A helical minibinder against a Flavobacterium PepSY-like protein

A binder at this site has to cover a surface of mixed chemistry. The target, a putative beta-lactamase-inhibitor-like PepSY-like domain-containing protein from Flavobacterium, presents strands and loops where nonpolar side chains lie among histidines, amides and charged groups. Burying the nonpolar parts is generally favorable, but polar groups that lose their water need new partners.

Target sequence: MKTLLLLSLLLLCDINLSAQEIPIQKSQLPREAQAFLKEHFKSGFHHAIKEVNERVILYDVFLNDNTEIEFNESGRWIKVDGKGQALPVTFLQKQTLDYVKIKYPAAQITKIERSASVYKLELSNKIDLKFDAVGTFIKAD

Starting design, a helical minibinder of 67 residues: QTLEFKHLDNFKKRRKKKLKTPKGREEFRQFLIKFFSLDMESEIDKKFIENLKKWVKSEEFLKLISQ

This is the structural model for those sequences.
């Protein structure tokens, strides 16, 4: 860790940090996150950032193909963003995949978010789909 | 445009707003210290690191942190 002139300029700021981004290695990810990456994604690891807010820890992972994956503190995924590219879908419930394949056969899934009770999908045709926790369709927007 | 330029572009965009404040600049300083210490133990692309080092030395960055 050697001083850069620009890093020295940044040292003149007197601020207490209340939230941080911490760059981490792949091996510092939760084991479940590492397994998820290995199982479902062919693109190589680019970098990872641990976010630490007051009561929340998140992990942001960036792959070489620009895919972004967000994990919660326990290493369970909560967002997978292909940045307009088709995602691998092997981690989605079959009922959800079948619905998309039947209703939108020409579209690809490019972004997926999940919460405790809801899955949200963004398709390549810009339609957003919402499914419940068991993979049952709720609505399209 | 190459995937490496997209990575750097996304990196800049995530931090541009924060860098306009003293708090955000200190957070970025701490981030850079740790981020650059990972070069020898990291799977991070060497080209991305070189481009990031160029950016923090650039006139673009200096204008961004001038207040």
């Amino acid at each position: 860790m050697k001083t850069l002139l620009l890093l020295s300029l940044l040292l003149l700021c007197d601020i207490n940090l209340s939230a941080q981004e911490i760059p981490i290695q792949k091996s510092q990810l939760p084991r479940e996150a590492q397994a998820f990456l290995k199982e479902h994604f062919k693109s190589g690891f680019h970098h990872a950032i641990k976010e630490v807010n007051e009561r929340v820890i998140l992990y942001d992972v960036f792959l070489n193909d620009n895919t972004e994956i967000e994990f919660n503190e326990s290493g369970r995924w909560i967002k997978v963003d292909g940045k307009g590219q088709a995602l691998p879908v092997t981690f989605l419930q079959k009922q959800t995949l079948d619905y998309v394949k039947i209703k939108y056969p020409a579209a690809q899934i490019t972004k997926i978010e999940r919460s405790a009770s809801v899955y949200k999908l963004e398709l390549s045709n810009k339609i957003d789909l919402k499914f419940d926790a068991v993979g049952t369709f709720i609505k399209a927007d | 445009q190459t995937l490496e330029f997209k990575h750097l572009d996304n990196f800049k965009k995530r931090r541009k707003k924060k860098l306009k404040t003293p708090k955000g600049r200190e957070e970025f300083r701490q981030f850079l210290i740790k981020f650059f210490s990972l070069d020898m133990e990291s799977e991070i692309d060497k080209k991305f690191i070189e481009n990031l080092k160029k950016w923090v030395k650039s006139e673009e960055f200096l204008k961004l942190i001038s207040q």

All structures here are computed, and each outcome is a prediction from a modeled interface score, not a measurement. Each variant is compared with the parent, the best design up to that point.

The replacement L38I, in the binder's loop after helix 2, scores about level with the parent. The leucine rests against target P23, I24 and Q25, whereas the isoleucine, which branches closer to the backbone, has no consistent partner. The contacts do not explain why this loss is tolerated, and L38 stays.

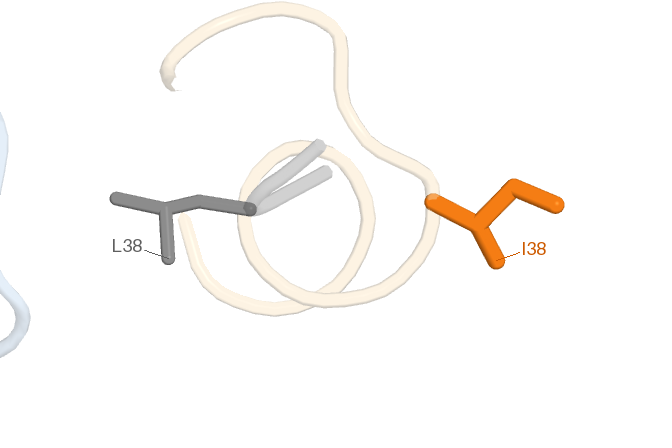
L38I with the old binder laid onto the new pose, the old side chain in gray and the new one in orange; target residues, blue in close-ups, are too distant to be drawn here. Only one of the repeated predictions is pictured each time, with dashes for its possible hydrogen bonds; the text goes by what most predictions agree on, which may be fewer bonds.

Together, S37N in binder helix 2 and I44P in helix 3 are predicted to diminish binding greatly. In the parent, S37 has no lasting contact with the target, and I44 lies against target H46. The variant cannot be placed reliably on the target, and this comparison alone cannot divide the loss between the replacements. The pair is dropped.

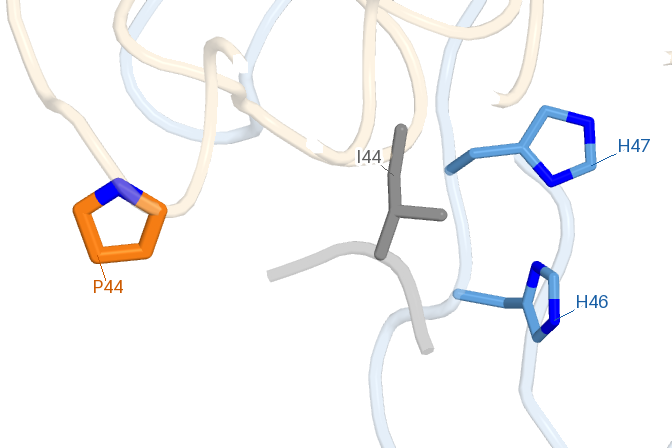
I44P near target H46 and H47, with the variant laid onto the earlier design's pose.

With F35V in helix 2, the binder scores far below the parent. The phenylalanine sits against target P23, and with valine the model finds no dependable complex. Aromatic rings pair well with the ring of proline, and a short, branched side chain probably cannot supply the same surface.

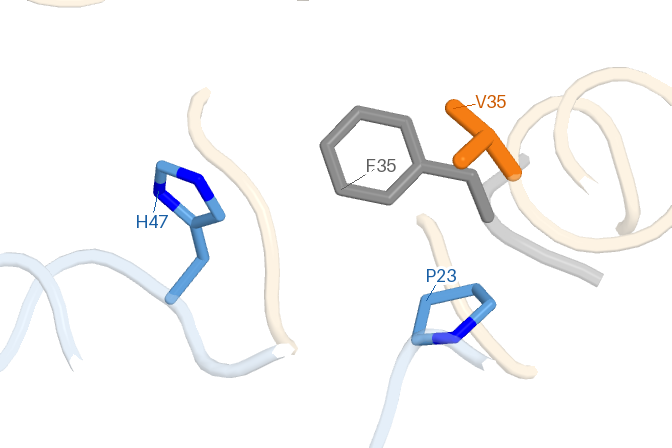
F35V with target P23 and H47.

I65Y, in binder helix 4, is far inferior by the score. The isoleucine makes no persistent target contact, and the tyrosine variant has no well-defined binding position, so no lost contact accounts for the result. A larger ring may disturb the packing of the binder's own helices.

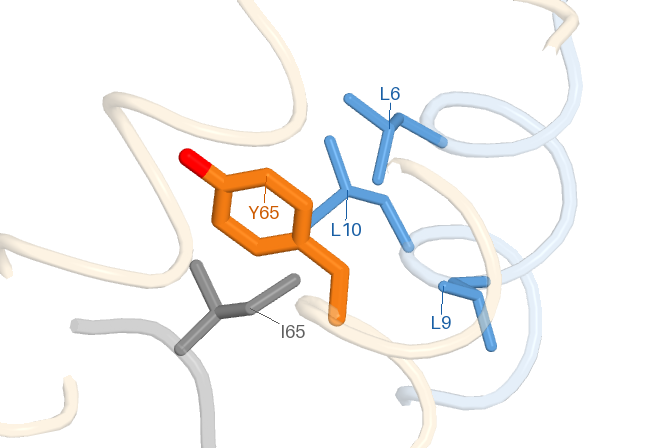
I65Y near target L6, L9 and L10, with the variant laid onto the earlier design's pose.

Reversing a charge in binder helix 2 with R29E is predicted to diminish binding sharply. The arginine has no regular partner on the target, yet the placement of the whole binder becomes uncertain with glutamate. The contacts leave this unexplained, though an effect within the binder is possible.

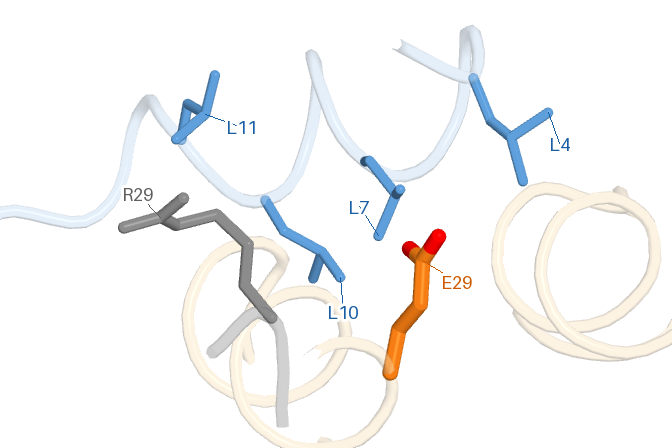
R29E near target L4, L7, L10 and L11, with the variant laid onto the earlier design's pose.

On its own, I44P scores above the parent and is carried forward. The binder's isoleucine lies against target H46 while the proline only grazes it, so added packing there is an unlikely cause. Proline restricts the backbone and often suits the beginning of a helix, and it may help to set up helix 3. The earlier loss with the pair now points to S37N, alone or in combination with the proline.

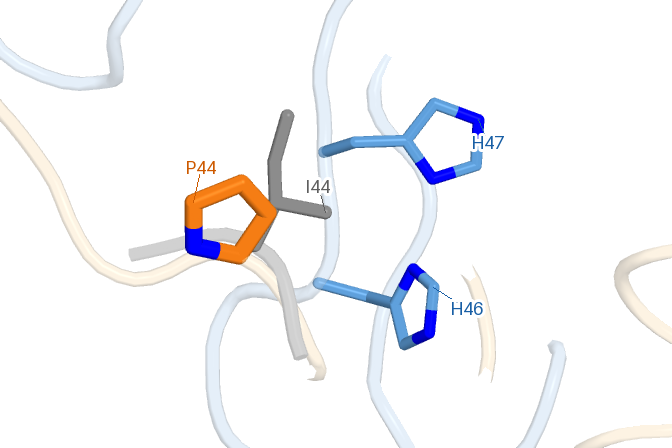
I44P with target H46 and H47.

L52V, further along binder helix 3, is superior by the score and becomes part of the parent. Neither side chain holds a contact with the target. Elsewhere, binder E4 gains packing against target H46, and binder L38 loses it against target I24. The smaller residue may let the helices settle differently, which would make the benefit indirect.

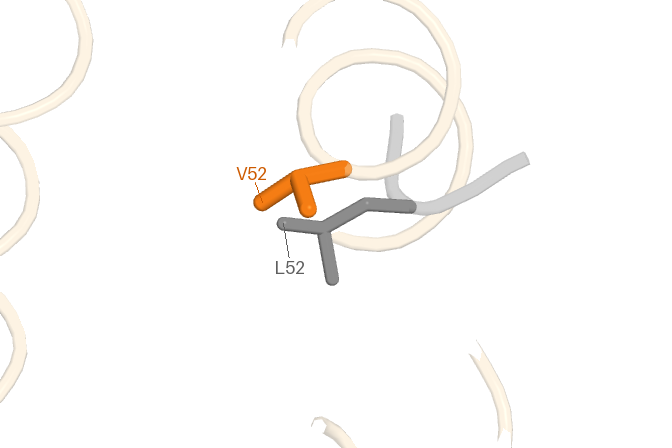
L52V, with no target residue near enough to be drawn.

The variant with E4F in binder helix 1 scores far below the parent. The glutamate both hydrogen-bonds to target H46 and leans against it, and with phenylalanine no reliable arrangement emerges. The ring cannot stand in for a carboxylate as a hydrogen-bond acceptor, and its bulk may also crowd the histidine.

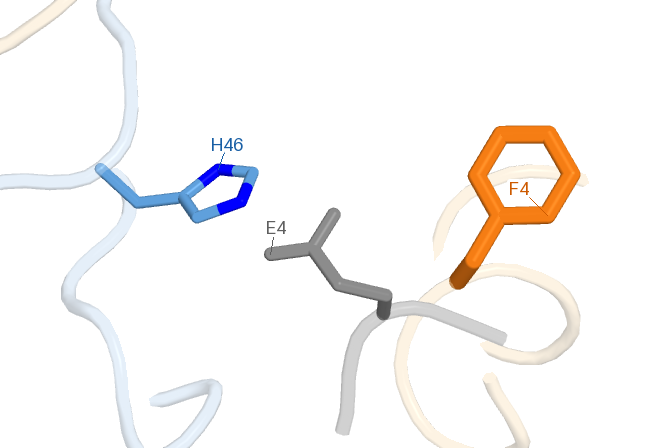
E4F near target H46, with the variant laid onto the earlier design's pose.

Combining K23T in binder helix 2 with F48S in helix 3 is predicted to diminish binding by a wide margin. In the parent, K23 only brushes target L17, while F48 covers target H46 and H47. The variant has no trustworthy placement. Removing an aromatic ring from the histidines is the more plausible cause, but the replacements are not separated here.

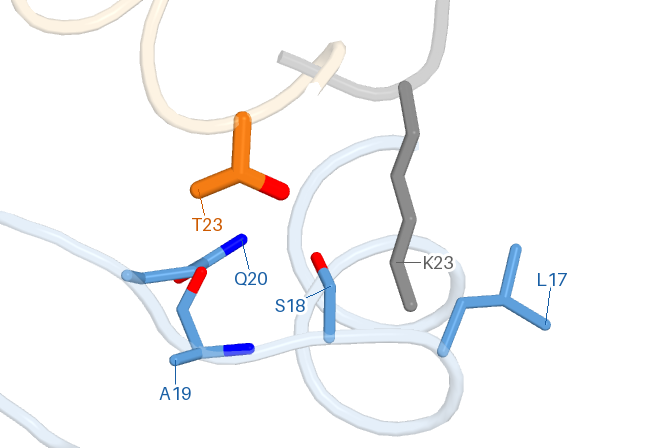
K23T near target L17, S18, A19 and Q20, with the variant laid onto the earlier design's pose.

F35L, in binder helix 2, is inferior by the score. Leucine still meets target P23, and the variant even adds a salt bridge from binder R14 to target E68 and packing of binder R29 against target L10. The loss is milder than valine's against the earlier parent. This suggests that reaching the proline matters and that a broad aromatic face suits it best, so F35 is retained.

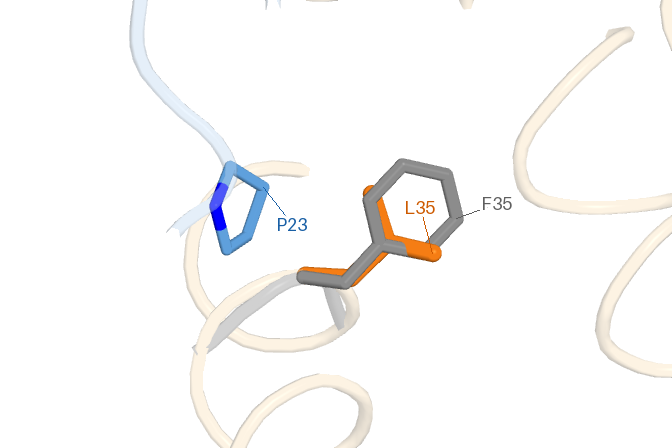
F35L with target P23, the old binder laid onto the new pose.

K23L, also in binder helix 2, leaves predicted binding essentially unchanged and is not adopted. The lysine's glancing contact with target L17 disappears, and leucine finds no steady substitute. Since the lysine appears dispensable, F48S becomes the stronger suspect in the earlier pair, although threonine could have a cost that leucine does not.

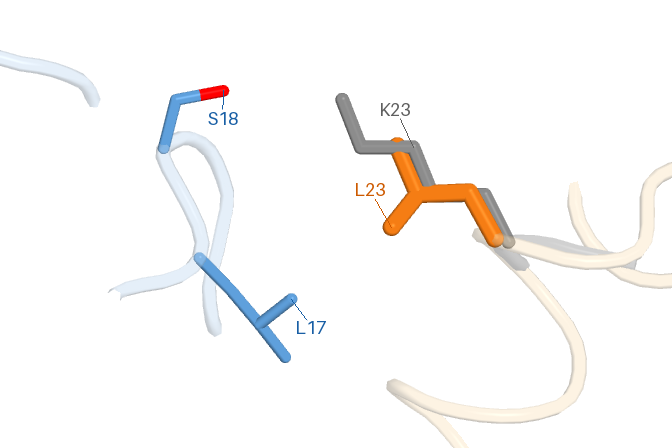
K23L with target L17 and S18.

Placing L8F in binder helix 1 gives a variant that scores far below the parent. Neither leucine nor phenylalanine engages the target consistently, so the contacts at this position offer no explanation. The larger ring may fit poorly among the binder's own side chains.

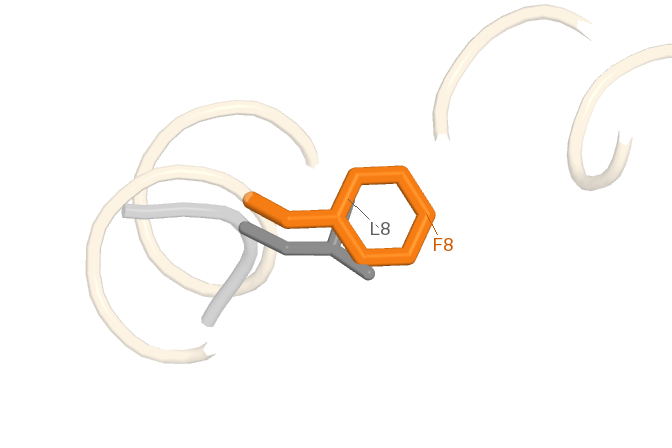
L8F, with no target residue near enough to be drawn.

R29L, in binder helix 2, is much inferior by the score. The arginine again has no lasting target contact, and its replacement again leaves the complex ill-defined. Because neutral leucine fares poorly just as glutamate does, negative charge alone cannot be the reason. The arginine itself seems to contribute, perhaps by supporting the binder's fold.

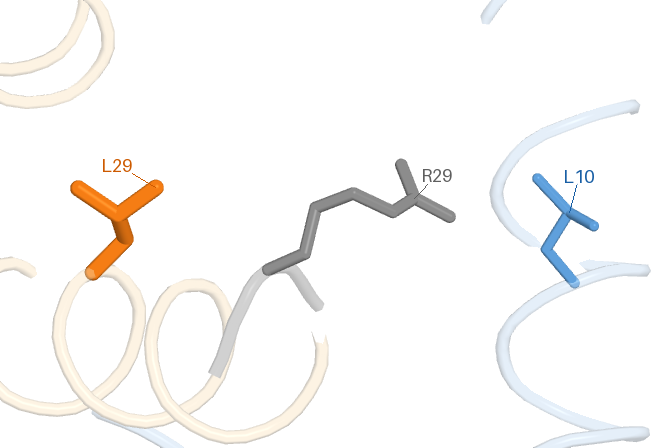
R29L near target L10, with the variant laid onto the earlier design's pose.

The helix 2 replacement F31L is predicted to diminish binding severely. Binder F31 spans target E21, P23 and I49, all strand residues, and the leucine variant cannot be positioned with confidence. A wide, flat ring is probably needed to bridge this patch, where a smaller hydrophobic side chain would leave a gap.

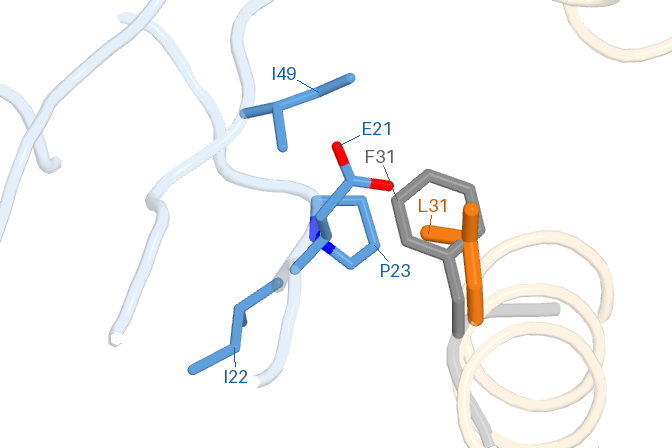
F31L near target E21, I22, P23 and I49, with the variant laid onto the earlier design's pose.

With H7N in helix 1, the binder scores far below the parent. Its histidine lies against target H46 and hydrogen-bonds to the backbone of target L63 and N64, whereas asparagine yields no convincing complex. An amide can also donate and accept hydrogen bonds, but it is shorter and has no ring, so it likely cannot combine that packing with the same geometry.

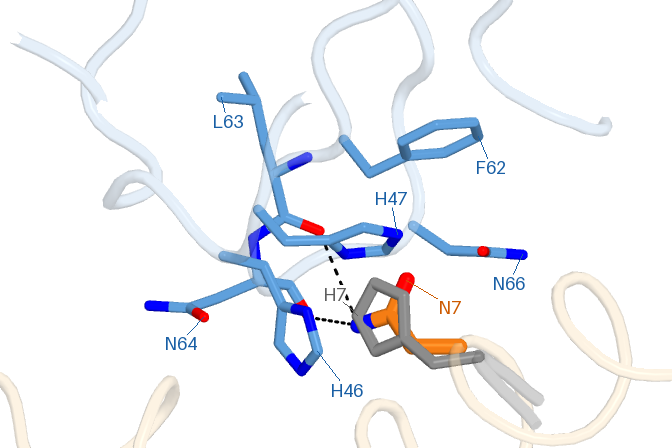
H7N with target H46, H47, F62, L63, N64 and N66.

D45S, in binder helix 3, is predicted to boost binding greatly and is carried forward. The aspartate only skims target H46 and H47, while the serine hydrogen-bonds to the backbone of H46. Binder L38 also regains target I24 and binder M40 settles against target H47, although binder N10 loses its hydrogen bond to target N66. A small, neutral hydroxyl is easier to strip of water than a carboxylate, which may allow this helix and the preceding loop to fit more closely.

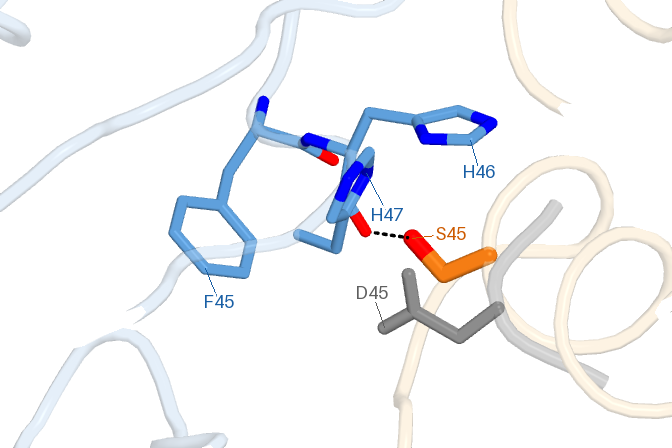
D45S with target F45, H46 and H47.

In that same binder loop, D39T is far inferior by the score. The aspartate hydrogen-bonds to target Q25 through its own backbone, and the threonine variant lacks a dependable placement. Threonine has the same backbone groups, so the likely cause is loop shape. Aspartate accommodates turn conformations that a beta-branched residue adopts less readily.

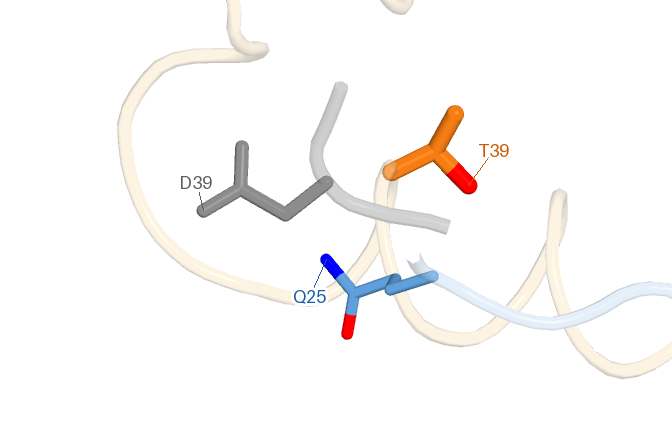
D39T near target Q25, with the variant laid onto the earlier design's pose.

E27M, in binder helix 2, scores about the same as the parent. The glutamate has only marginal contact with target S18 and A19, and the methionine lies against target Q20 instead. Nonpolar contact with this polar stretch apparently adds little, and E27 stays.

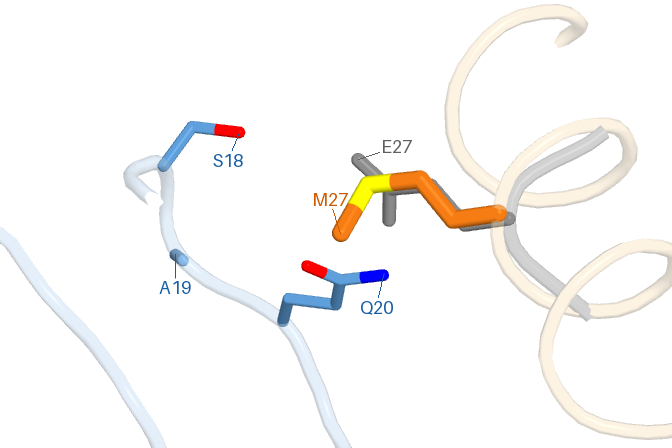
E27M with target S18, A19 and Q20.

The pair F5E and N10L, both in binder helix 1, scores above the parent, and both replacements are kept. Position 5 has no consistent target contact before or after. At position 10, an asparagine that just reaches target K83 gives way to a leucine resting on target F62. That nonpolar contact is a plausible source of the gain, but the glutamate may contribute, and neither replacement is tested alone.

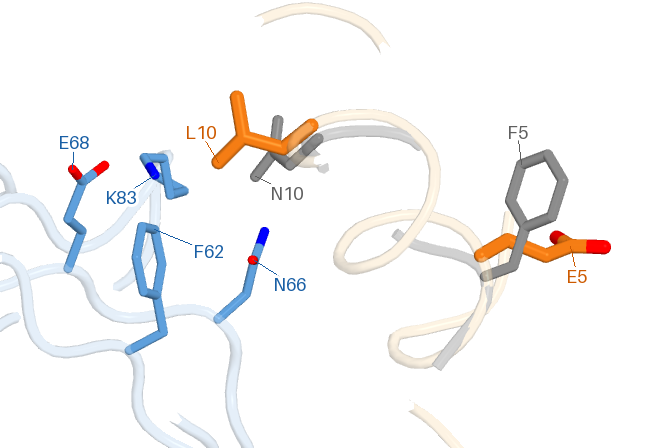
N10L and F5E with target F62, N66, E68 and K83.

The best design overall carries F5E, N10L, I44P, D45S and L52V. It scores far above the starting design, and its interface is predicted with confidence.

Final sequence: QTLEEKHLDLFKKRRKKKLKTPKGREEFRQFLIKFFSLDMESEPSKKFIENVKKWVKSEEFLKLISQ

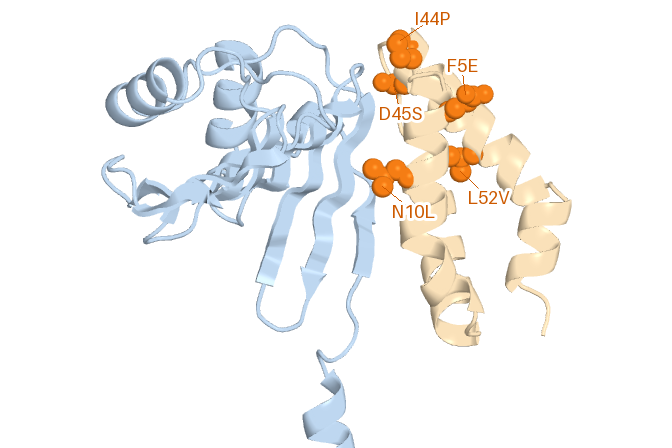
The whole final complex, with the target in pale blue, the binder in pale orange and the side chains that differ from the start as orange spheres.

The predictions favor a binder that covers the regions around target P23 and H46. At P23 they favor aromatic rings at binder positions 31 and 35, with binder K34 and L38 alongside and D39 in a loop whose backbone meets target Q25. Around H46 they favor a histidine at binder position 7, which joins ring packing to hydrogen bonds with the target backbone, a proline at 44, and a serine at 45, which in the final model bonds to the backbone of target F45 and H46. An aromatic ring at binder position 48 probably helps by covering target H46 and H47, and a leucine at 10 may help by covering target F62. Binder R14 and R15 form salt bridges with target E68 and E21, respectively, although no variant tests them and R14 also lies near the like charges of target K79 and K83.

The predictions disfavor smaller aliphatic side chains at binder positions 31 and 35, an amide at 7, a carboxylate at 45 and a threonine at 39. They also disfavor the aromatic replacements tried at binder positions 4, 8 and 65, and the loss of binder R29, while preferring valine to leucine at 52. Several of these residues have no steady contact with the target, so a position away from the modeled interface should not be assumed free to change.